# Nanobody substitutions against a bacterial glyoxalase-family protein

The target was a bacterial glyoxalase/bleomycin resistance protein/dioxygenase.

Target sequence: MKRFHIALAVANLDDSIADYSRRLGQPPSAIVPGKYAMWRTDLLNFSINETPAQAGQLRHVGFEDDSAAAYSSSVDVNGLEWELFSAAEQDARIVSTYGKAVRSTPL

Starting nanobody, numbered sequentially rather than by an antibody scheme: QVQLQESGGGLVQTGGSLRLSCKASGRSISNYLVAWSRQAPGKQREFVASIEADDGPTYYSGSVKGRFTVSRDNAKETVYLQMNDLKPEDSAVYYCAAVDTSPYRNSRYGAVYWGRGTQVTVSS

A model of the two together, with the target as the first chain:
């Protein structure tokens, strides 16, 4: 299972959650209030970070791949960062980075 | 503030049908996108189906398209998931969520509300 990953800087998280949930037809898979949101569709892993000064900038791209053993990244010939990670590793990194603020669905 | 409560889960045989309900209270969800997701033990949560506000379009994951139908009854503040031709791989806890997708969104309403889930078990 493999998804293309896009990470985007945004000005306002909640306004962006509304806009991108409409465009993608689903709510985020994970939310860290005031900081971060991520959607997993059939083919896309789309994430946003609230960094108003960089709003609209592409932060990095990559692949979410269930066969990835660990997180890795590299920089391409144009200076763009490419990440590789599993969905499980991404979930773990969100929790370690943001702690108990992470929201997806109630457990 | 919005509270969501799922119901209609249970045990069903392969090939059977169930209808899940997601009932909202507190504030109307008629202007919200409402989505169903599911999580089986040891698996990542996955999107199942959604319906936009204003009787807008519906969306389905590839795994359920053609078998599941999402619908909305705003008078009852309820969204339904009709699940037909159920398979053992459909066994999961099913969650509903509501997100305000209005272009004129009022920040007072918050971004997303979540339900507590309902268990669906499909026996072979």
């Amino acid at each position: 299972m493999k998804r293309f990953h896009i990470a985007l800087a945004v000005a306002n998280l909640d306004d962006s959650i509304a806009d991108y949930s409409r465009r993608l037809g689903q709510p985020p898979s994970a939310i860290v209030p005031g900081k971060y949101a991520m959607w997993r569709t059939d083919l896309l892993n789309f994430s946003i970070n609230e960094t108003p000064a960089q709003a609209g900038q592409l932060r990095h791209v990559g692949f979410e791949d269930d066969s990835a053993a660990a997180y890795s990244s590299s920089v391409d010939v144009n200076g763009l960062e490419w990440e590789l990670f599993s969905a499980a590793e991404q979930d773990a990194r969100i929790v370690s980075t943001y702690g108990k603020a992470v929201r997806s669905t109630p457990l | 503030q919005v509270q969501l409560q799922e119901s209609g889960g249970g045990l069903v045989q392969t090939g059977g049908s169930l209808r899940l309900s997601c009932k909202a209270s507190g504030r109307s969800i008629s202007n919200y996108l409402v989505a169903w997701s599911r999580q089986a033990p040891g698996k990542q949560r996955e999107f199942v189906a959604s319906i936009e506000a204003d009787d807008g379009p519906t969306y389905y994951s590839g795994s359920v398209k053609g078998r599941f139908t999402v619908s909305r009854d705003n008078a009852k503040e309820t969204v339904y998931l009709q699940m037909n031709d159920l398979k053992p791989e459909d066994s999961a806890v099913y969650y509903c969520a509501a997100v305000d997708t209005s272009p004129y969104r009022n920040s007072r309403y918050g971004a997303v509300y979540w339900g507590r889930g309902t268990q669906v078990t499909v026996s072979s």

All structures and binding effects here are model predictions, and experiments might show something different.

## Candidate 1: V34L and P103R

With V34L in CDR1 and P103R in CDR3, the modelled interaction got stronger. Binder position 34 made no steady target contact as either valine or leucine. Pro103 had grazed target Arg22, whereas Arg103 found no lasting partner. The contacts did not explain the gain, and neither substitution was tested alone. Both entered the parent sequence, the best design so far.

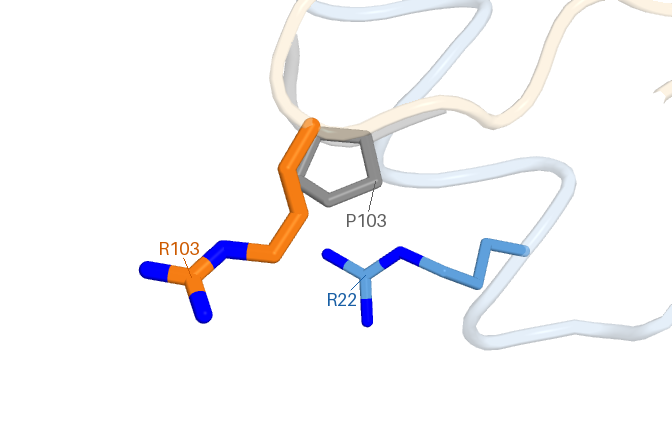
P103R near target Arg22, with the old side chain gray, the new one orange and the target blue. The close-ups each come from a single predicted structure, whose polar contacts are dashed; some don't hold up in repeat predictions, and the text doesn't count them.

## Candidate 2: E52S

The CDR2 substitution E52S raised predicted affinity. Glu52 had only brushed target Arg22, and the shorter, neutral serine made no steady contact. Binder Arg103 now lay near Arg22, a normally unfavorable pairing of like charges, so the contacts offered no clear reason for the improvement. Ser52 was carried forward.

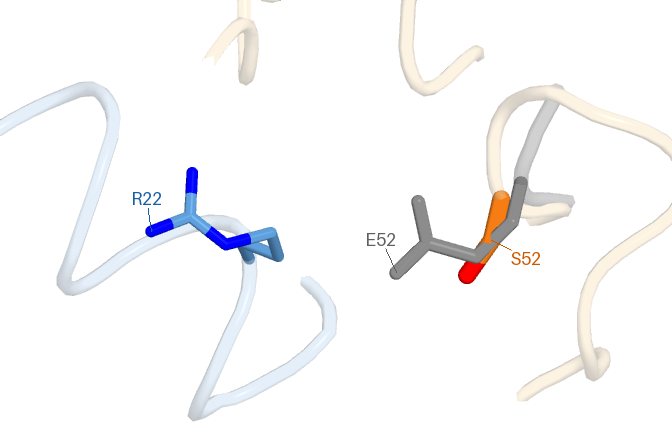
E52S beside target Arg22.

## Candidate 3: S50K and T101K

Combining S50K in CDR2 with T101K in CDR3 was strongly disfavored by the calculation. Ser50 had hydrogen-bonded to the backbone of target Gly25, while Thr101 had packed against target Ser21 and Arg22 and made a backbone hydrogen bond to Arg22. The candidate had no reliable binding pose. Long, positive lysines may fit poorly so near Arg22, though either could have been responsible. The parent sequence was kept.

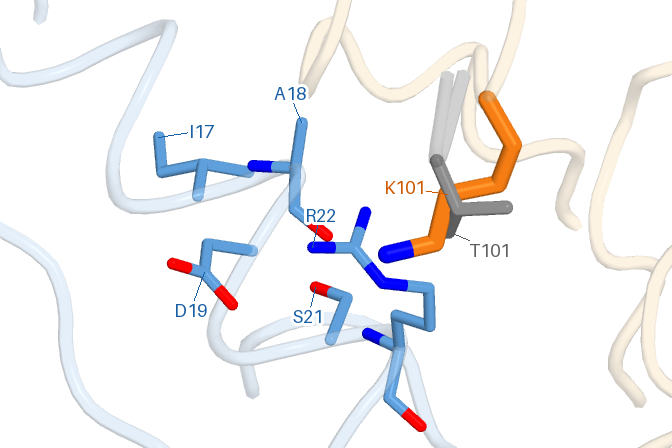
T101K laid onto the earlier design's pose, with target Ile17, Ala18, Asp19, Ser21 and Arg22.

## Candidate 4: L33V and D100G

Predicted affinity fell sharply with L33V in CDR1 and D100G in CDR3. Leu33 had rested on Gly25 and Gln26 in a target loop, and Asp100 had scarcely reached target Ala18. No dependable pose emerged. Valine may have been too short for the loop, or glycine may have loosened CDR3. Neither was retained.

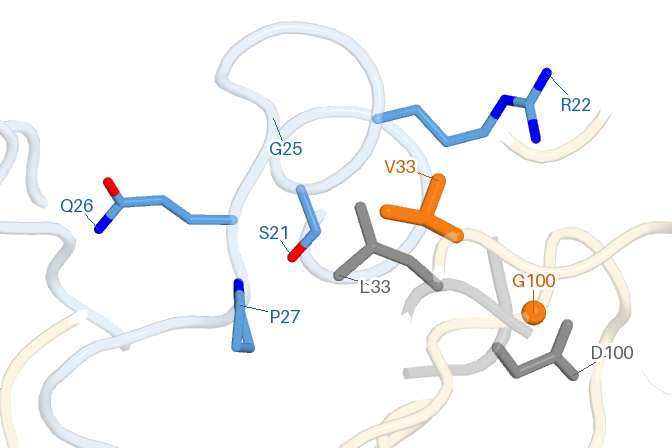
L33V and D100G, with target Ser21, Arg22, Gly25, Gln26 and Pro27.

## Candidate 5: L33N

On its own, L33N was predicted to be very harmful. The model could no longer place the nanobody with confidence. Asparagine is close to leucine in size but polar, which suggested that packing on target Gly25 and Gln26 depended on a nonpolar surface. Leu33 stayed.

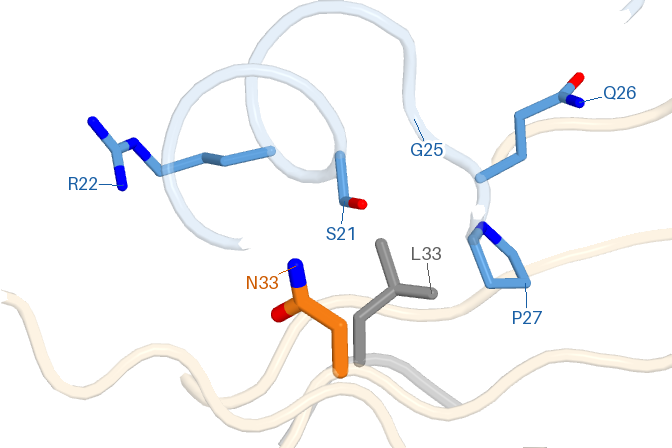
L33N near target Ser21, Arg22 and the Gly25 to Pro27 stretch.

## Candidate 6: A97R

A97R, at the base of CDR3, made the modelled interaction weaker. Alanine had lightly touched target Pro27, whereas arginine packed against it and hydrogen-bonded to the backbone of Pro28. However, binder Phe47 lost Pro27, and binder Arg105 lost its packing on target Asp14 and its salt bridge to Asp15. The bulky arginine probably disturbed the surrounding fit, and it was dropped.

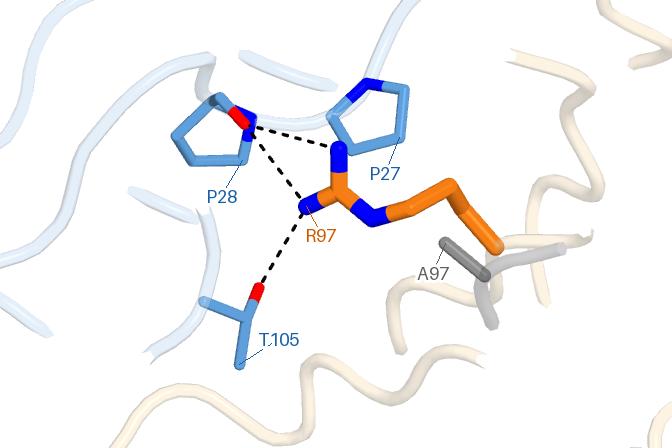
A97R with target Pro27, Pro28 and Thr105.

## Candidate 7: D100I

The calculation found D100I essentially harmless, with no clear benefit. Like aspartate, isoleucine only skimmed target Ala18. Other contacts were traded: for example, binder Arg103 gained a salt bridge to target Asp15, while binder Thr101 lost its packing on target Ser21. Position 100 apparently did not need its charge, but the parent sequence kept Asp100.

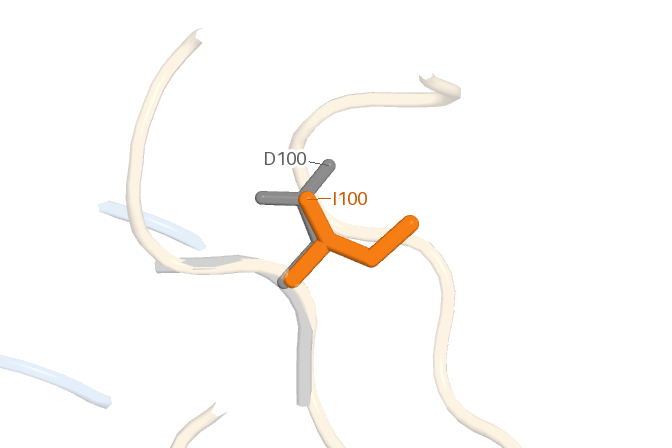
D100I, with no target residue close enough to be drawn.

## Candidate 8: Y59D

The modelled interaction became much weaker with Y59D in CDR2. Tyr59 had packed on target Gly25, while aspartate made only glancing contact with Leu24 and Gly25. Glycine leaves its backbone exposed for a broad ring to lie against, and a short, charged side chain was probably a poor replacement. The substitution was discarded.

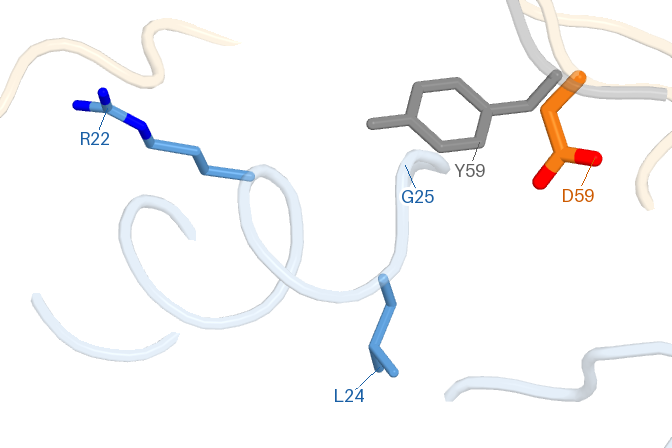
Y59D facing target Arg22, Leu24 and Gly25.

## Candidate 9: Y59E

Y59E lowered predicted affinity. Despite being longer than aspartate, glutamate hardly reached target Gly25, where tyrosine had packed. Binder Thr101 also lost its backbone hydrogen bond to target Arg22, and binder Arg105 came away from target Asp14. Both acidic variants thus suggested that this site preferred packing surface to negative charge. Tyr59 remained.

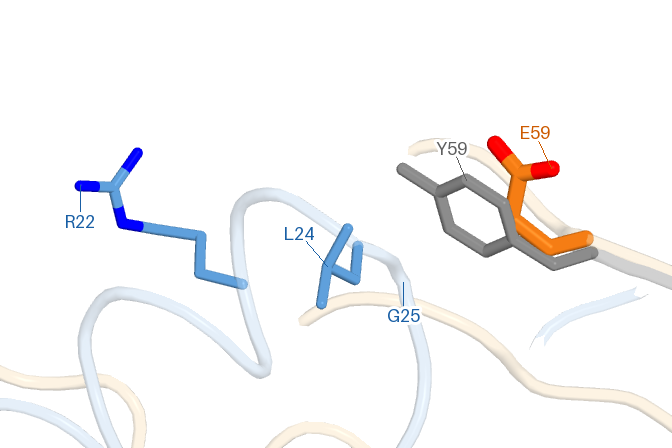
Y59E facing target Arg22, Leu24 and Gly25.

## Candidate 10: V99Y

The CDR3 substitution V99Y was heavily disfavored by the calculation. Val99 had packed against both Ser21 on the target helix and Pro27 in the following loop. With tyrosine, no credible pose was found, probably because the ring was too large for the space between them. Valine was kept.

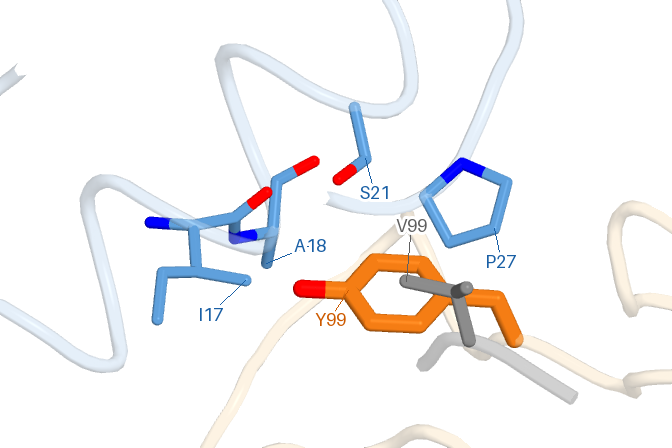
V99Y among target Ile17, Ala18, Ser21 and Pro27.

## Candidate 11: Y59L and S102A

Together, Y59L and the CDR3 substitution S102A were predicted to be harmful. Leucine preserved the packing on target Gly25, but Ala102 lost serine's faint contacts with target Ala18 and Arg22. Binder Tyr109 gained packing on target Asp15 and Ala18, while binder Thr101 lost its Ser21 packing and Arg22 hydrogen bond. That rearrangement may have been costly, though it could not be assigned to one substitution. Both were dropped.

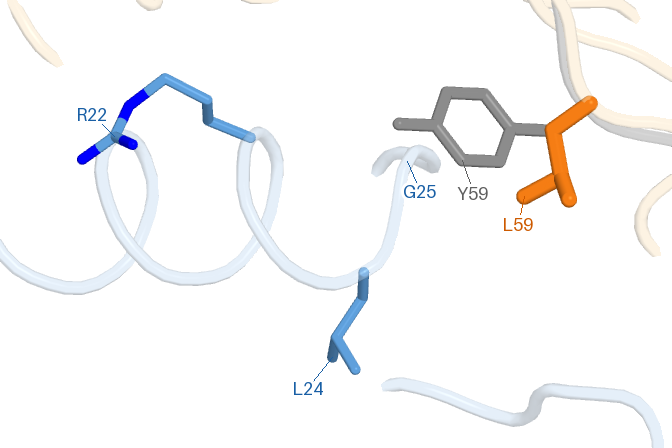
Y59L with target Arg22, Leu24 and Gly25.

## Candidate 12: Y59F and T101R

Pairing Y59F with T101R caused a large fall in predicted affinity. Phenylalanine still packed on target Gly25, but Arg101 kept none of threonine's contacts with target Ser21 and Arg22. The pose shifted, and the salt bridge from binder Arg105 to target Asp15 broke. Bulk and positive charge near Arg22 were the likelier cause, although loss of the tyrosine hydroxyl was not tested separately. The parent sequence stood.

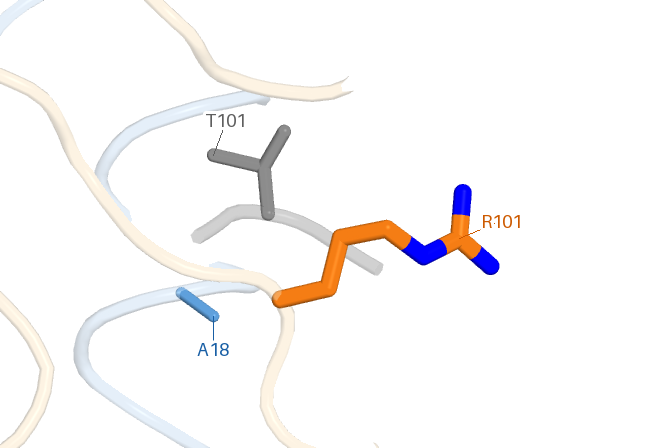
T101R with target Ala18, the old binder laid onto the new pose.

## Candidate 13: V99Y and D100E

V99Y with D100E greatly weakened the modelled interaction. The candidate had no trustworthy pose in which to judge replacements for the Val99 contacts with target Ser21 and Pro27, or the marginal Asp100 contact with Ala18. V99Y alone had done the same, and the longer acid at position 100 did not rescue it. Neither was adopted.

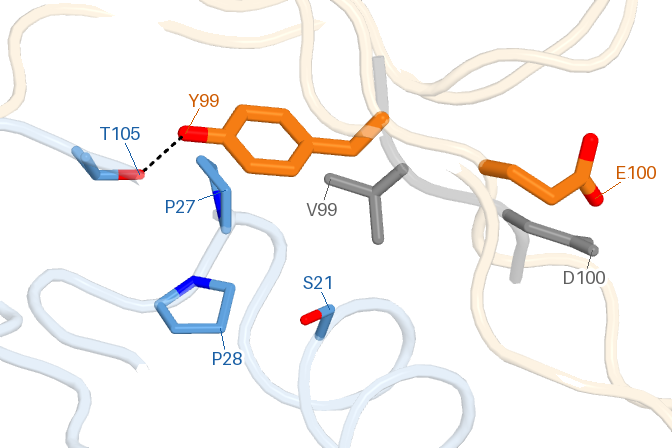
V99Y and D100E, with target Ser21, Pro27, Pro28 and Thr105.

## Candidate 14: L33R and S102K

The calculation disfavored L33R combined with S102K. The nanobody took a different pose, in which Arg33 packed on target Ala70 and Tyr71, hydrogen-bonded to the Tyr71 backbone and sat near the like-charged Arg93. Lys102 lost serine's slight contacts with target Ala18 and Arg22. The new site apparently did not make up for leaving Gly25 and Gln26, and the pair was set aside.

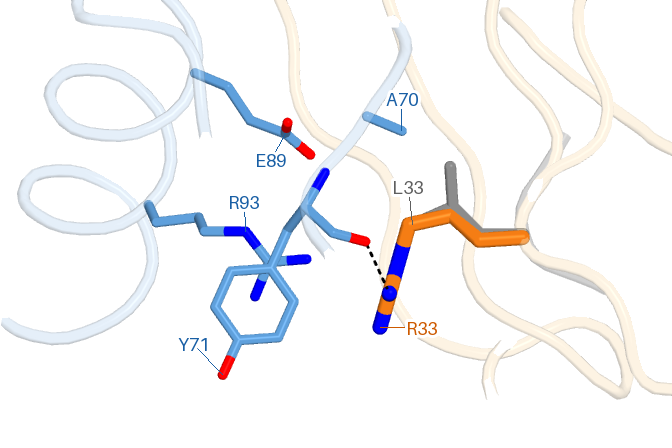
L33R with target Ala70, Tyr71, Glu89 and Arg93, the old binder laid onto the new pose.

## Candidate 15: A35L

Predicted affinity dropped steeply with A35L in CDR1. Ala35 had packed directly on target Pro27, and the leucine variant could not be placed reliably. Both side chains are nonpolar, so the likely problem was too little room against the rigid proline ring. Ala35 was retained.

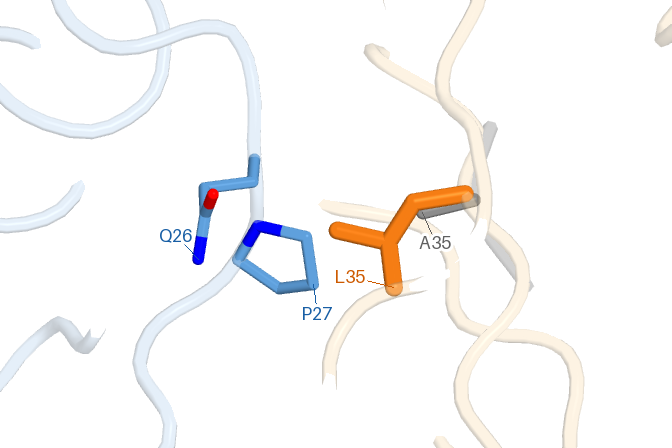
A35L laid onto the earlier design's pose, with target Gln26 and Pro27.

## Candidate 16: A111L

A111L in CDR3 was predicted to be helpful. Leucine packed on the same target helix residues as alanine, Asp14 and Ile17, and probably buried more nonpolar surface against Ile17. The gain came even though binder Phe47 lost target Pro27 and the salt bridge between binder Arg105 and target Asp15 disappeared. Leu111 joined the parent sequence.

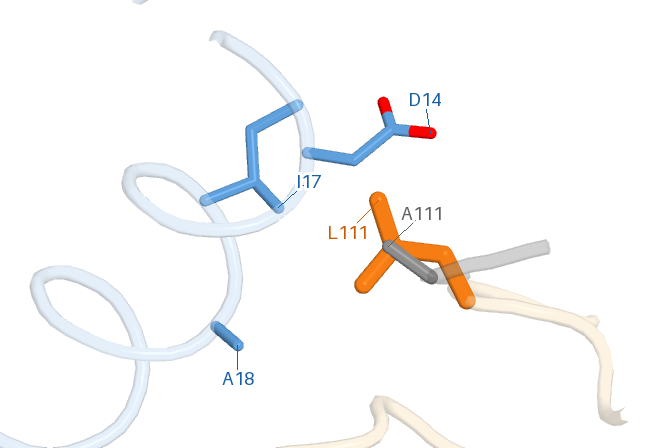
A111L against target Asp14, Ile17 and Ala18.

## Candidate 17: T101P and L111N

With T101P and L111N, the modelled interaction got weaker. Pro101 merely grazed target Ala18, losing threonine's packing on Ser21 and Arg22 and its backbone hydrogen bond to Arg22. Asn111 packed on target Asp14 and hydrogen-bonded to its backbone but gave up Ile17. Proline lacks a backbone NH and asparagine is a poor partner for isoleucine, so either could have contributed. Neither was kept.

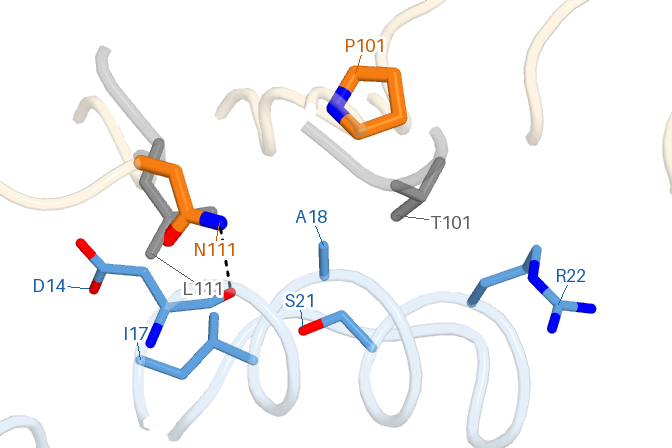
T101P and L111N, with target Asp14, Ile17, Ala18, Ser21 and Arg22.

## The resulting design

Candidate 16 was the best overall, carrying V34L, E52S, P103R and A111L. Its interface was modelled with confidence, and the calculation favored it far above the starting nanobody.

Final sequence: QVQLQESGGGLVQTGGSLRLSCKASGRSISNYLLAWSRQAPGKQREFVASISADDGPTYYSGSVKGRFTVSRDNAKETVYLQMNDLKPEDSAVYYCAAVDTSRYRNSRYGLVYWGRGTQVTVSS

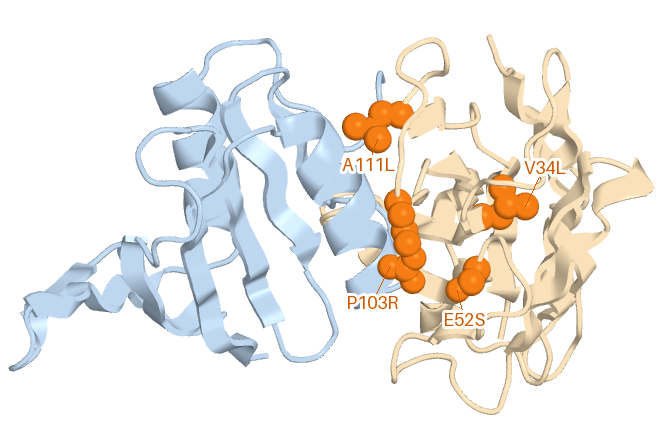
The final complex, with the target pale blue, the binder pale orange and the side chains that differ from the start as orange spheres.

## What this target wants from a binder

The predictions favored a close fit around the target loop from Gly25 to Pro27. Binder position 33 preferred nonpolar leucine and position 59 preferred tyrosine, both packing on Gly25, while Ser50 hydrogen-bonded to that residue's backbone. Near Pro27, small side chains were favored: Ala35, Ala97 and Val99.

Along the target helix, the best designs kept Thr101 against Ser21 and Arg22, and binder position 111 benefited from a larger hydrophobic side chain against Asp14 and Ile17. The salt bridge to target Asp15 appeared dispensable. Framework residues, never varied, completed the interface: Phe47 on target Gln26, Gly62 on Asp42, Gln44 on Ala87, Arg45 on Thr105, and Trp114 on Pro27 and Ser104 to Pro106.

The calculations argued against added bulk at binder positions 35, 97 and 99, polar residues at 33 and acids at 59. Lysine, arginine and proline at 101 were also disfavored, though each was tested only alongside another substitution. New hydrogen bonds did not raise predicted affinity when established packing was lost with them.